# Reshaping a minibinder against an HD phosphohydrolase family protein

The surface covered here belongs to a predicted HD phosphohydrolase family protein from Acytosteliales, possibly one domain of a longer chain. It is built mainly from helices, with several loops at its edge, and it mixes greasy side chains with glutamines and charged residues. HD proteins take their name from conserved histidine and aspartate residues that bind metal. The binder is an 88-residue minibinder. Every structure and every outcome described below is a product of computation, not of experiment.

Target sequence: MSRLNHLKSKWLSLTIESLRINDGVANRWFSTLESYYTPTPVRCYHNFNHIDELLTLHDRYAPVLKTPNICQLAIWFHDVVYDPTKHDNEDKSIEMFKSFAEESHLDGVTVDRVSEYIDATKHHTKIPTTNTDQDYFLDMDISILGREPNVYLEYSKNIRKEYIHVPEQQYRVGRSLILEKFKELGESLYKTNEFKRLYAKNAVDNLQSEIDRLSDESQPI

Starting binder sequence: LKPGERLTVKQLKKLYKILEKMLKKYQKENNVEYSVSEEFEQELKEVTRKYIKENLPKLKDKKILNEQTDEIVEQFLFAAFGMEANAV

Predicted complex (target, then binder):
């Protein structure tokens, strides 16, 4: 319960204090976010723990962001719709953000920028460096790849659980090819110099470790 | 399935790389991201069927061959359209 109270406090600080959104709208939308981000079999990784980790990074880097509120909104909404059997999650998450934005009377620039951030999460390996706050947002979203090996391992097991509908052999191959794309980027996996310095080497090592596990049919995944 | 009737992970990975090159070319030429024509899907199946025959020479049952071909292409397209978008 302390995590949920902590998250609600951050949400209300953003929405009521910083954005001056109506208290009733802000509280109702936290309940909505909670209903989507509560852990389930399809949200073993993509739940409030993931959001909390990104908000911790956001707190650290907010002083260097030009529009930290836009970045924080994108964090809250970027995975709000998540069905691992689909490929339109980001589009649907943008739709949900826009519903919140309409009720909250957010200006059009904020709506466009948050929508752009969420859309960019479709293509971490393809989106070019922009030298804007978006780079930090995208790097935060994949910071998990560069965490300590035991943290990465738990993340990888949670992703497997979300994809339990994919047969094991197909998961091993499909995921390893995706991870190889990330690993081939090396330092360029991250867009900011800060995240290249702090996360890139661990990320390459972690990705290779999982690729090796996926290829070894004697190991469970 | 019996031993010799299923590709190993290594063999399947090599096949996926071949199919991925085909799909990338198709997507570029047709300016599409999340769909393939019925004709192109059959091209993927033909390449897959040939690959299975070459790498599983003891597999003689045509029904099993066709079922594996269909399953592999179905799962490959799901991975390409679903898993890549949601990898992280």
């Amino acid at each position: 319960m302390s995590r949920l109270n902590h998250l609600k406090s951050k949400w209300l600080s953003l929405t009521i204090e910083s954005l001056r959104i109506n208290d009733g709208v802000a509280n109702r939308w936290f309940s909505t976010l909670e209903s989507y981000y509560t852990p389930t079999p399809v949200r073993c990784y993509h739940n409030f723990n993931h959001i909390d980790e990104l908000l911790t990074l956001h707190d650290r880097y907010a002083p260097v962001l030009k529009t930290p509120n836009i970045c924080q909104l994108a964090i809250w909404f970027h995975d709000v719709v998540y069905d691992p059997t689909k490929h339109d999650n980001e589009d649907k998450s943008i739709e949900m953000f826009k519903s919140f934005a309409e009720e909250s009377h957010l200006d059009g620039v904020t709506v466009d920028r948050v929508s752009e951030y969420i859309d960019a999460t479709k293509h971490h390996t393809k989106i070019p460096t922009t030298n804007t706050d978006q780079d930090y947002f995208l790097d935060m979203d994949i910071s998990i790849l560069g965490r300590e090996p035991n943290v990465y391992l738990e993340y990888s097991k949670n992703i497997r659980k979300e994809y339990i509908h994919v047969p094991e052999q197909q998961y091993r191959v499909g995921r390893s090819l995706i991870l190889e794309k990330f690993k081939e980027l090396g330092e360029s996996l991250y867009k900011t110099n800060e995240f290249k310095r702090l996360y890139a080497k661990n990320a390459v090592d972690n990705l290779q470790s999982e690729i090796d596990r996926l290829s070894d049919e004697s190991q469970p995944i | 399935l019996k031993p010799g009737e299923r590709l190993t992970v290594k063999q399947l990975k090599k096949l996926y790389k071949i199919l991925e090159k085909m799909l990338k070319k198709y997507q570029k030429e047709n300016n599409v991201e999340y769909s393939v024509s019925e004709e192109f899907e059959q091209e993927l199946k033909e390449v897959t069927r040939k690959y299975i025959k070459e790498n599983l020479p003891k597999l003689k049952d045509k029904k099993i061959l066709n079922e594996q071909t269909d399953e592999i292409v179905e799962q490959f397209l799901f991975a390409a359209f679903g898993m890549e978008a949601n990898a992280v």

The core of the target site is the stretch from Tyr163 to Phe182. It offers apolar surface at Val166, Val173, Leu177, Ile178 and Phe182, amides at Gln169 and Gln170, and charges at Arg172, Arg175, Glu180 and Lys181. Beside it lie a loop containing Thr85, Lys86 and His87, and a further patch that includes His46 and Ile142.

In the starting model, the binder's helix 1 meets this surface through Val9, Leu12, Lys13, Tyr16, Lys17 and Glu20. Helix 3 contributes Gln75, Phe78, Met83 and Glu84, and the C-terminal loop adds Asn86, Ala87 and Val88. The starting design is the first reference; each variant is compared with the reference of the moment.

## 1. V9E

Val9 sits near the start of the binder's helix 1. Its side chain rests against the target's Gln169, Arg172 and Glu217, and its backbone hydrogen-bonds to Glu217. The substitution replaces a small apolar side chain with a longer, negatively charged one.

Of the two, the reference and the V9E variant, the predicted better binder of the target is the reference, by a wide margin. It stays in place.

The model gives no trustworthy placement for Glu9, so its new contacts cannot be read. A likely factor is charge: the substitution brings an acid to a site that already holds the target's Glu217.

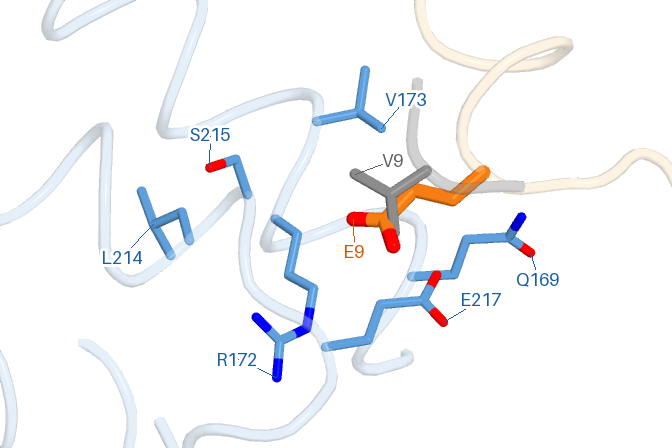
Close-up of V9E, with the old side chain in gray, the new one in orange and the target's residues, among them Gln169, Arg172 and Glu217, in blue. Each close-up shows one of several predicted models, with close polar atoms joined by dashes; some don't hold up in repeat predictions, and the text doesn't count them.

## 2. F78Y

Phe78, in the binder's helix 3, packs against the target's Thr85 and Val166. The substitution keeps the aromatic ring and adds a hydroxyl.

According to the structural model, F78Y leaves predicted binding to the target about where it was, and the reference is retained.

Tyr78 still covers Thr85 and Val166, and now also reaches Tyr163 and His165. Its side chain hydrogen-bonds to His165 and to the backbone of Pro84. Elsewhere, the binder's Val88 loses its packing on Phe182. The new polar contacts may simply repay the cost of taking the hydroxyl out of water.

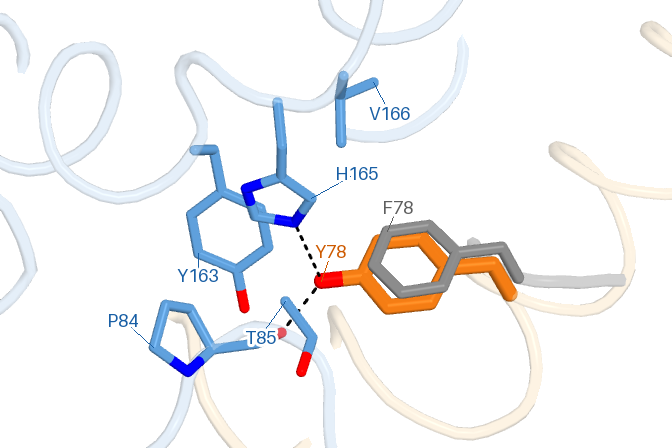
Close-up of F78Y beside the target's Pro84, Thr85, Tyr163, His165 and Val166.

## 3. A79T

Ala79 is the next residue along helix 3. Its methyl group makes only marginal contact with the target's Gly174. Threonine is slightly larger and carries a hydroxyl.

It is A79T whose consequences for binding are reported here: predicted binding improves, and the variant becomes the new reference.

Thr79 now packs properly on Gly174, and the binder's Phe81 gains contact with His87. The extra bulk probably helps because glycine has no side chain of its own to fill the space.

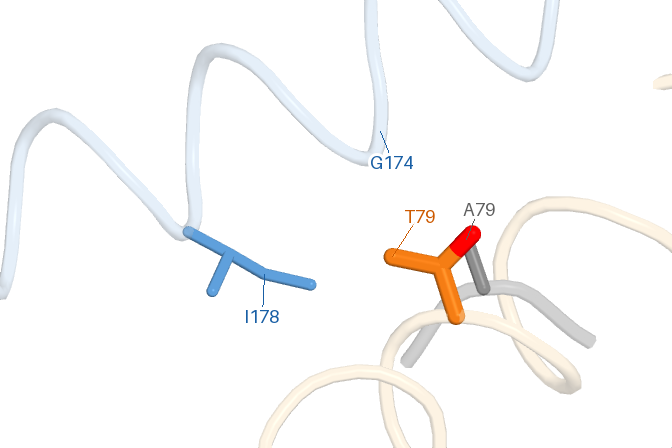
Close-up of A79T beside the target's Gly174 and Ile178.

## 4. K17E, E33K, I72R and N86H

Four substitutions arrive together. Lys17, in helix 1, packs on the target's Leu177. Glu33, in a loop, hydrogen-bonds to His123. Ile72, in helix 3, is only just within reach of Gln170. Asn86, in the C-terminal loop, packs on Tyr82 and Tyr163, and its side chain hydrogen-bonds to the backbone of Lys86 and to Asn89 and Tyr163.

In the presence of K17E, E33K, I72R and N86H, predicted binding to the target appears severely diminished. The reference, with Thr79, stands.

Most direct contacts survive. Glu17 still touches Leu177, Lys33 still bonds to His123, His86 keeps the hydrogen bonds of Asn86, and Arg72 gains one to Gln169. Among the losses are Leu12's contact with Gln170 and Phe78's with Thr85. One plausible liability is Glu17, whose negative charge now lies close to the target's Glu180, but the four effects cannot be separated.

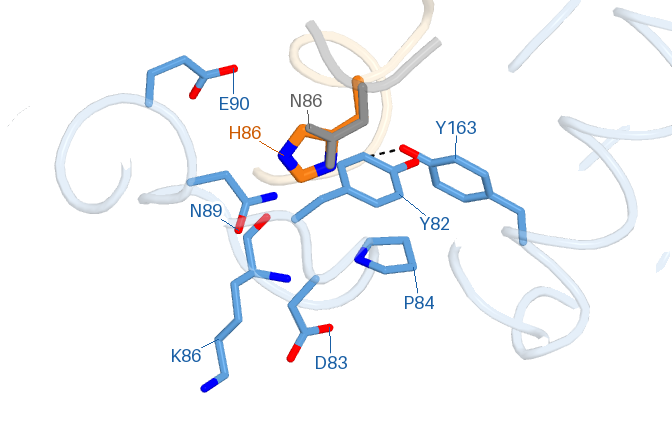
Close-up of N86H beside the target's Tyr82, Lys86, Asn89 and Tyr163.

## 5. T79L

Position 79 comes up again, now starting from the threonine that packs on the target's Gly174. Leucine is larger and wholly apolar.

Against the reference, T79L is predicted to leave the binder essentially unchanged in strength. Thr79 is kept.

Leu79 packs on Val166 and Gln170 instead of Gly174. Glu84 gains contact with Thr125, and the backbone of Asn86 gains a hydrogen bond to Tyr82. The likeliest reading is an exchange, with new apolar contact offsetting what is given up at Gly174.

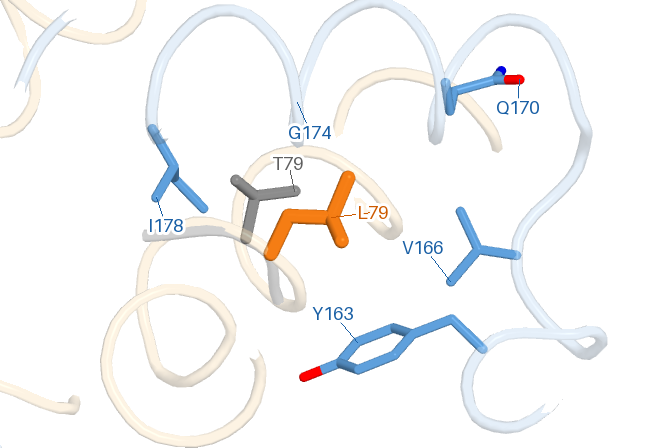
Close-up of T79L beside the target's Val166, Gln170 and Gly174.

## 6. G82V

Gly82 lies in helix 3 and, having no side chain, makes only slight contact with the target's His87 and Tyr163. Valine introduces a compact, branched apolar group.

The calculations indicate that G82V favors complex formation with the target, and the variant becomes the new reference.

Val82 packs on Thr85 and Lys86, and Ala87 gains contact with Phe182. In return, Phe81 loses His87, Met83 loses Ile178 and Ala85 loses Lys122. The gain plausibly comes from placing apolar surface against the loop where there was none.

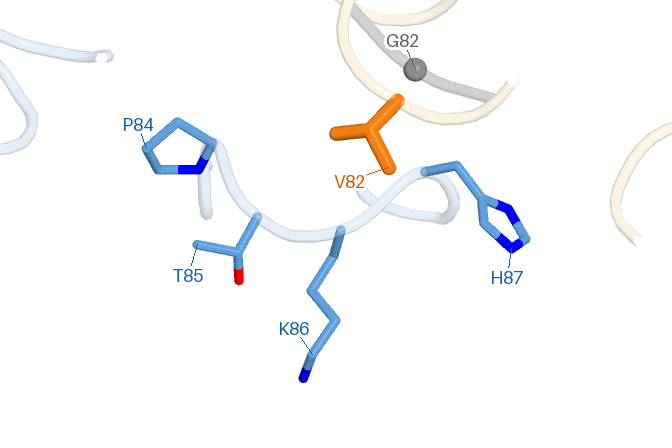
Close-up of G82V beside the target's Pro84, Thr85, Lys86 and His87.

## 7. L12A

Leu12, in helix 1, packs on the target's Gln169, Gln170 and Val173. Alanine trims it to a single methyl group.

Of the two, the reference and the L12A variant, the predicted better binder of the target is neither; they come out about equal. The reference keeps Leu12.

Ala12 retains only Val173. Tyr16 loses Gly174 and Gln75 loses Pro167, while Glu71 gains a hydrogen bond to Gln170. That one gain hardly accounts for so small an effect, and the contacts leave the result unexplained.

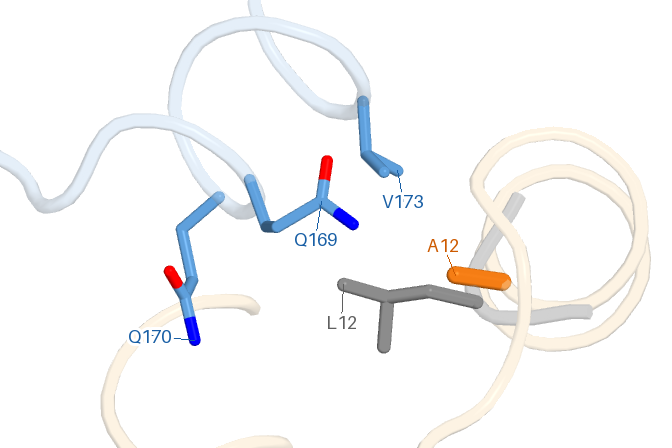
Close-up of L12A beside the target's Gln169, Gln170 and Val173.

## 8. A87Q

Ala87 is in the C-terminal loop. Its backbone hydrogen-bonds to the target's Arg175, and its methyl group packs on Phe182. Glutamine is longer and polar.

According to the structural model, A87Q leaves predicted binding to the target roughly unaffected, so Ala87 remains in the reference.

Gln87 keeps no lasting contact with the target, losing both the backbone hydrogen bond and the packing on Phe182. Nothing in the contacts shows what makes up for this.

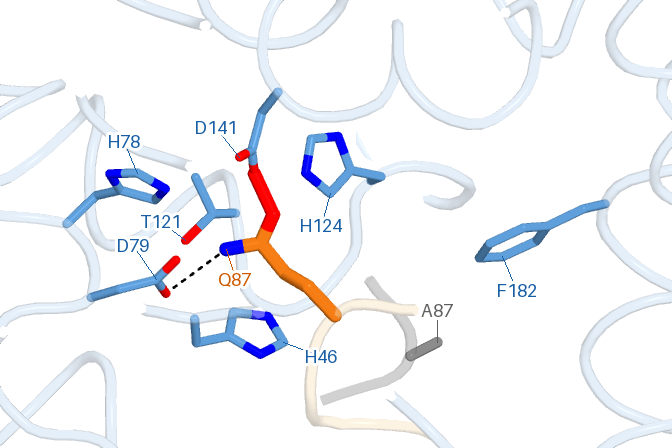
Close-up of A87Q beside the target's His46, Asp141 and Phe182.

## 9. E71M, T79F, E84M and A87P

This variant carries four substitutions, three of them in helix 3. Glu71 has only marginal contact with the target's Pro167 and Gln170. Thr79 packs on Gly174. Glu84 packs on Ile178 and forms a salt bridge with Lys181. In the C-terminal loop, Ala87 bonds through its backbone to Arg175 and packs on Phe182.

It is E71M, T79F, E84M and A87P whose joint consequences for binding are reported here: predicted binding improves. The variant, with all four changes, becomes the new reference.

Met71 packs on Gln170. Phe79 keeps Gly174 and adds Leu177 and Ile178. Met84 exchanges the salt bridge for packing on Lys181 while holding Ile178, and Pro87 preserves both contacts of Ala87. Glu33 loses its hydrogen bond to His123. The added apolar surface along helix 3 probably contributes, though this variant cannot say which substitution matters most.

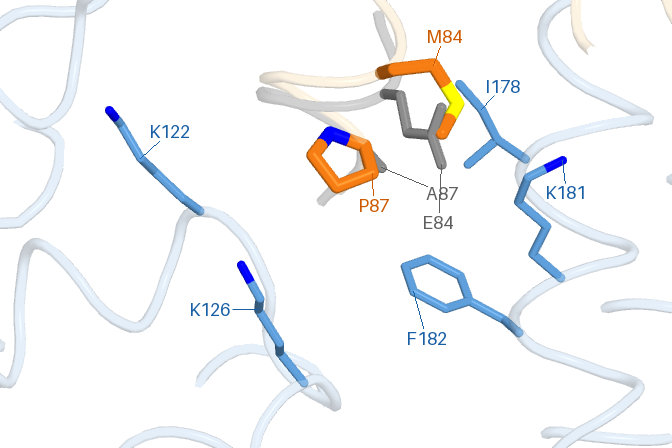
Close-up of A87P and E84M beside the target's Ile178, Lys181 and Phe182.

## 10. N86L

Asn86, in the C-terminal loop, uses its side chain to hydrogen-bond to the target's Asn89 and to the backbone of Lys86. Leucine is similar in size but apolar.

In the presence of N86L, predicted binding to the target appears clearly diminished, and the reference keeps its asparagine.

Leu86 makes both hydrogen bonds disappear and finds only a glancing contact with Ile178. Pro87 also loses its backbone hydrogen bond to Arg175, and Ala85 loses His87. The simplest inference is that leucine's side chain cannot hydrogen-bond, leaving polar groups on the target unsatisfied.

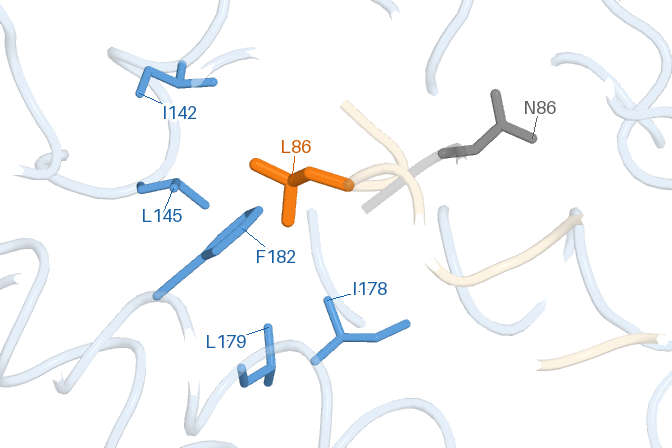
Close-up of N86L, with the old binder laid onto the new pose, beside the target's Ile142, Leu145, Ile178 and Phe182.

## 11. M84E

Met84, in helix 3, packs on the target's Ile178 and Lys181. The substitution restores the glutamate of the starting design, with the rest of the reference unchanged.

Against the reference, M84E is predicted to leave the binder about as good as before. Met84 stays.

Glu84 still packs on Ile178 and regains its salt bridge with Lys181. Lysine can accommodate either partner, with its charge meeting glutamate and its hydrocarbon chain meeting methionine, which probably explains the near tie.

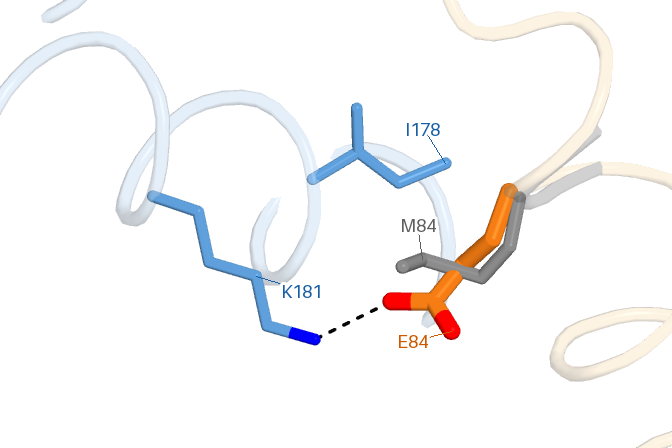
Close-up of M84E beside the target's Ile178 and Lys181.

## 12. A85S

Ala85, near the end of helix 3, packs on the target's His87. Serine adds just a hydroxyl.

The calculations indicate that A85S is close to neutral toward complex formation with the target. The reference retains Ala85.

Ser85 holds the same contact with His87 and gains no hydrogen bond, while Arg6, far away in sequence, loses its packing on Gln169. So small a change in size, with the local contact preserved, fits a small effect.

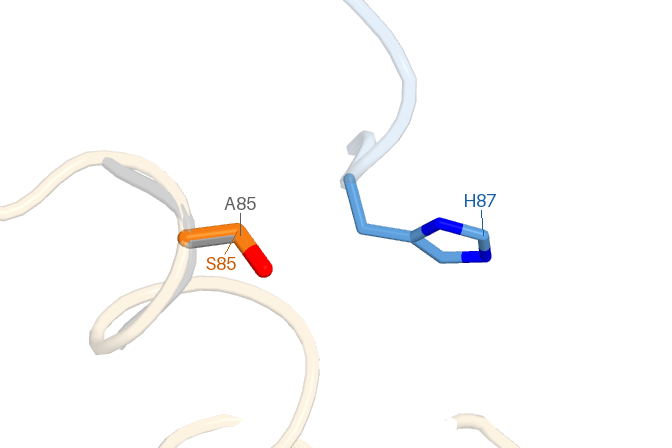
Close-up of A85S beside the target's His87.

## 13. F79Y

Phe79, in helix 3, packs on the target's Gly174, Leu177 and Ile178. Tyrosine keeps the ring and adds a hydroxyl.

Of the two, the reference and the F79Y variant, the predicted better binder of the target is neither by any meaningful margin, and Phe79 is kept.

Tyr79 holds all three packing contacts and adds a hydrogen bond to Lys181. As the aromatic packing is common to both, the extra bond may be offset by the water that the hydroxyl and the lysine must give up.

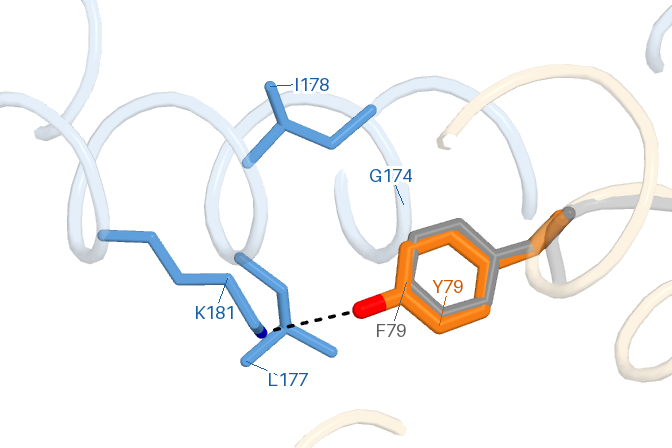
Close-up of F79Y beside the target's Gly174, Leu177, Ile178 and Lys181.

## 14. E20N

Glu20, in helix 1, forms a salt bridge with the target's Lys181. Asparagine is shorter and uncharged.

According to the structural model, E20N leaves predicted binding to the target much as it was. The reference keeps Glu20.

Asn20 has no stable contact with the target, so the salt bridge is lost without replacement. Pairing two charges also means stripping water from both, which may be why this one appears to be worth little.

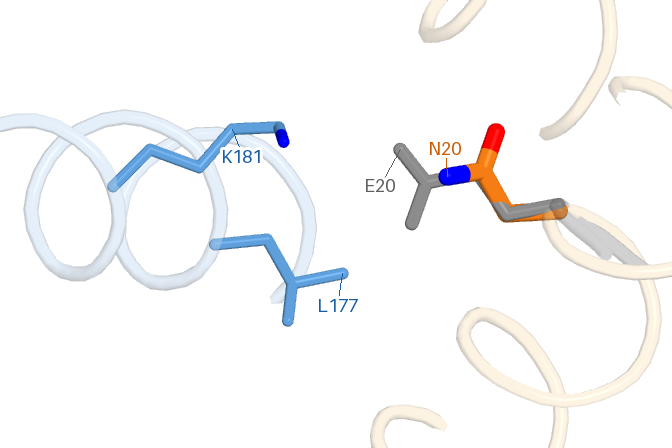
Close-up of E20N beside the target's Leu177 and Lys181.

## 15. Y16K, Y34W, F79M and F81Y

Four aromatic positions change together. Tyr16, in helix 1, packs on the target's Val173 and Leu177. Tyr34, in a loop, packs on His87. In helix 3, Phe79 packs on Gly174, Leu177 and Ile178, while Phe81 makes slight contact with His87.

It is Y16K, Y34W, F79M and F81Y whose joint consequences for binding are reported here: predicted binding worsens greatly. The reference is unchanged.

Lys16 keeps Val173 and gains a hydrogen bond to Gln170, but loses Leu177. Trp34 moves to His123. Met79 keeps Gly174 and picks up Val166, but gives up Leu177 and Ile178. Tyr81 is no better engaged than Phe81. Losing two aromatic rings from Leu177 is a reasonable suspect, although no single substitution can be blamed.

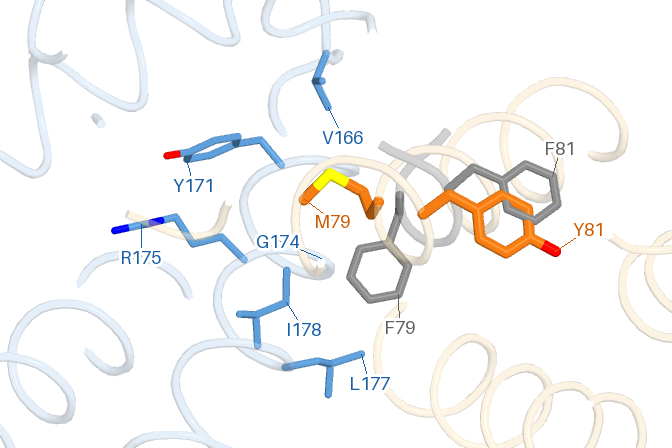
Close-up of F79M and F81Y beside the target's Val166, Gly174, Leu177 and Ile178.

## 16. R6H, Q75R, V82L and V88F

These four substitutions are spread across the interface. Arg6, in the N-terminal loop, packs on the target's Gln169. Gln75, in helix 3, packs on Pro167 and Gln170, and Val82 on Thr85 and Lys86. Val88, at the C-terminus, packs on Ile142 and Phe182, with a backbone hydrogen bond to His46.

In the presence of R6H, Q75R, V82L and V88F, predicted binding to the target appears greatly diminished, and the reference again stands.

His6 loses its steady contact. The other three keep theirs and even add some: Arg75 a backbone hydrogen bond to Gln170, Leu82 packing on His87, and Phe88 packing on His124 and Leu145. Met71, Phe78 and Phe79 each lose a contact. These modest shifts do not explain so large a drop.

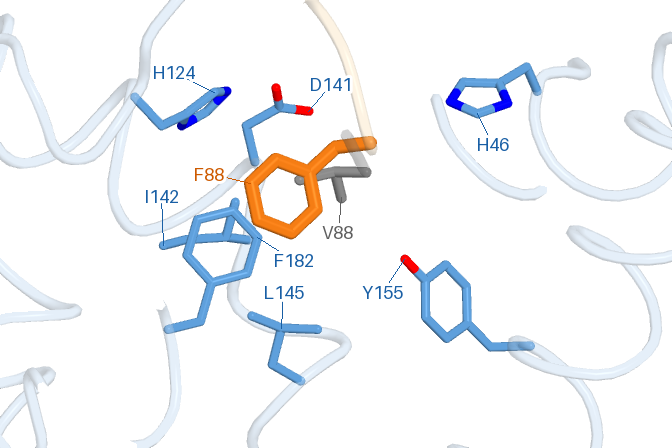
Close-up of V88F beside the target's His46, His124, Ile142, Leu145 and Phe182.

## The final design

The best design overall is the reference set by the variant with E71M, T79F, E84M and A87P, which also carries G82V. Relative to the starting sequence, it has Met71, Phe79, Val82, Met84 and Pro87, and it is predicted to bind far better than the start.

Final binder sequence: LKPGERLTVKQLKKLYKILEKMLKKYQKENNVEYSVSEEFEQELKEVTRKYIKENLPKLKDKKILNEQTDMIVEQFLFFAFVMMANPV

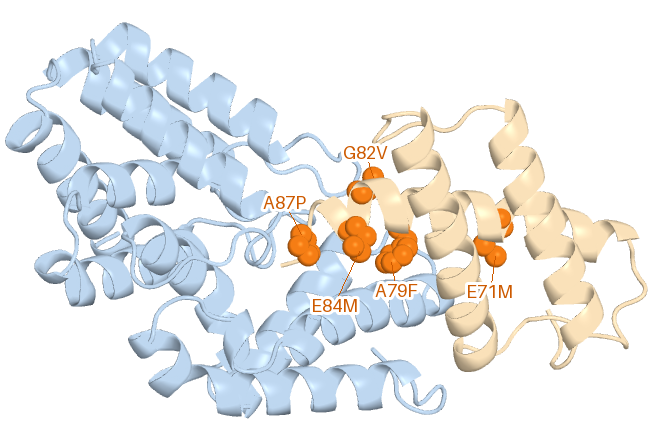
The whole final complex, with the target in pale blue, the binder in pale orange and the side chains that differ from the start as orange spheres.

## What this target wants from a binder

The predictions favor a binder whose helix 3 presents apolar side chains to the target. At position 79, moving from alanine to threonine helps on its own, and leucine matches threonine. Phenylalanine arrives within an improving group, and tyrosine then matches it, so a ring suits Gly174, Leu177 and Ile178. Methionine there appears only in a group that fails. At 82, valine is favored over glycine against Thr85 and Lys86; leucine is untested alone. Position 78 accepts phenylalanine or tyrosine.

Position 86 calls for a side chain that can hydrogen-bond to Asn89 and the backbone of Lys86. Asparagine does this, and leucine is predicted to cost binding. Histidine preserves the bonds, but its only test is in a failing group. At position 9, small and apolar is favored, and an acid near Glu217 is best avoided.

Other positions look forgiving when changed singly: leucine or alanine at 12, glutamate or asparagine at 20, methionine or glutamate at 84, alanine or serine at 85. Position 87 tolerates glutamine in place of alanine, while the separate value of proline there, like that of methionine at 71, remains unknown.

Caution is sensible at Tyr16, Lys17 and Val88, whose replacements appear only in groups with large predicted losses. The predictions favor leaving these residues alone until each has been tested by itself. They also suggest that a contact gained or lost is an imperfect guide: several variants lose contacts at little cost, and one gains them while predicted binding falls sharply.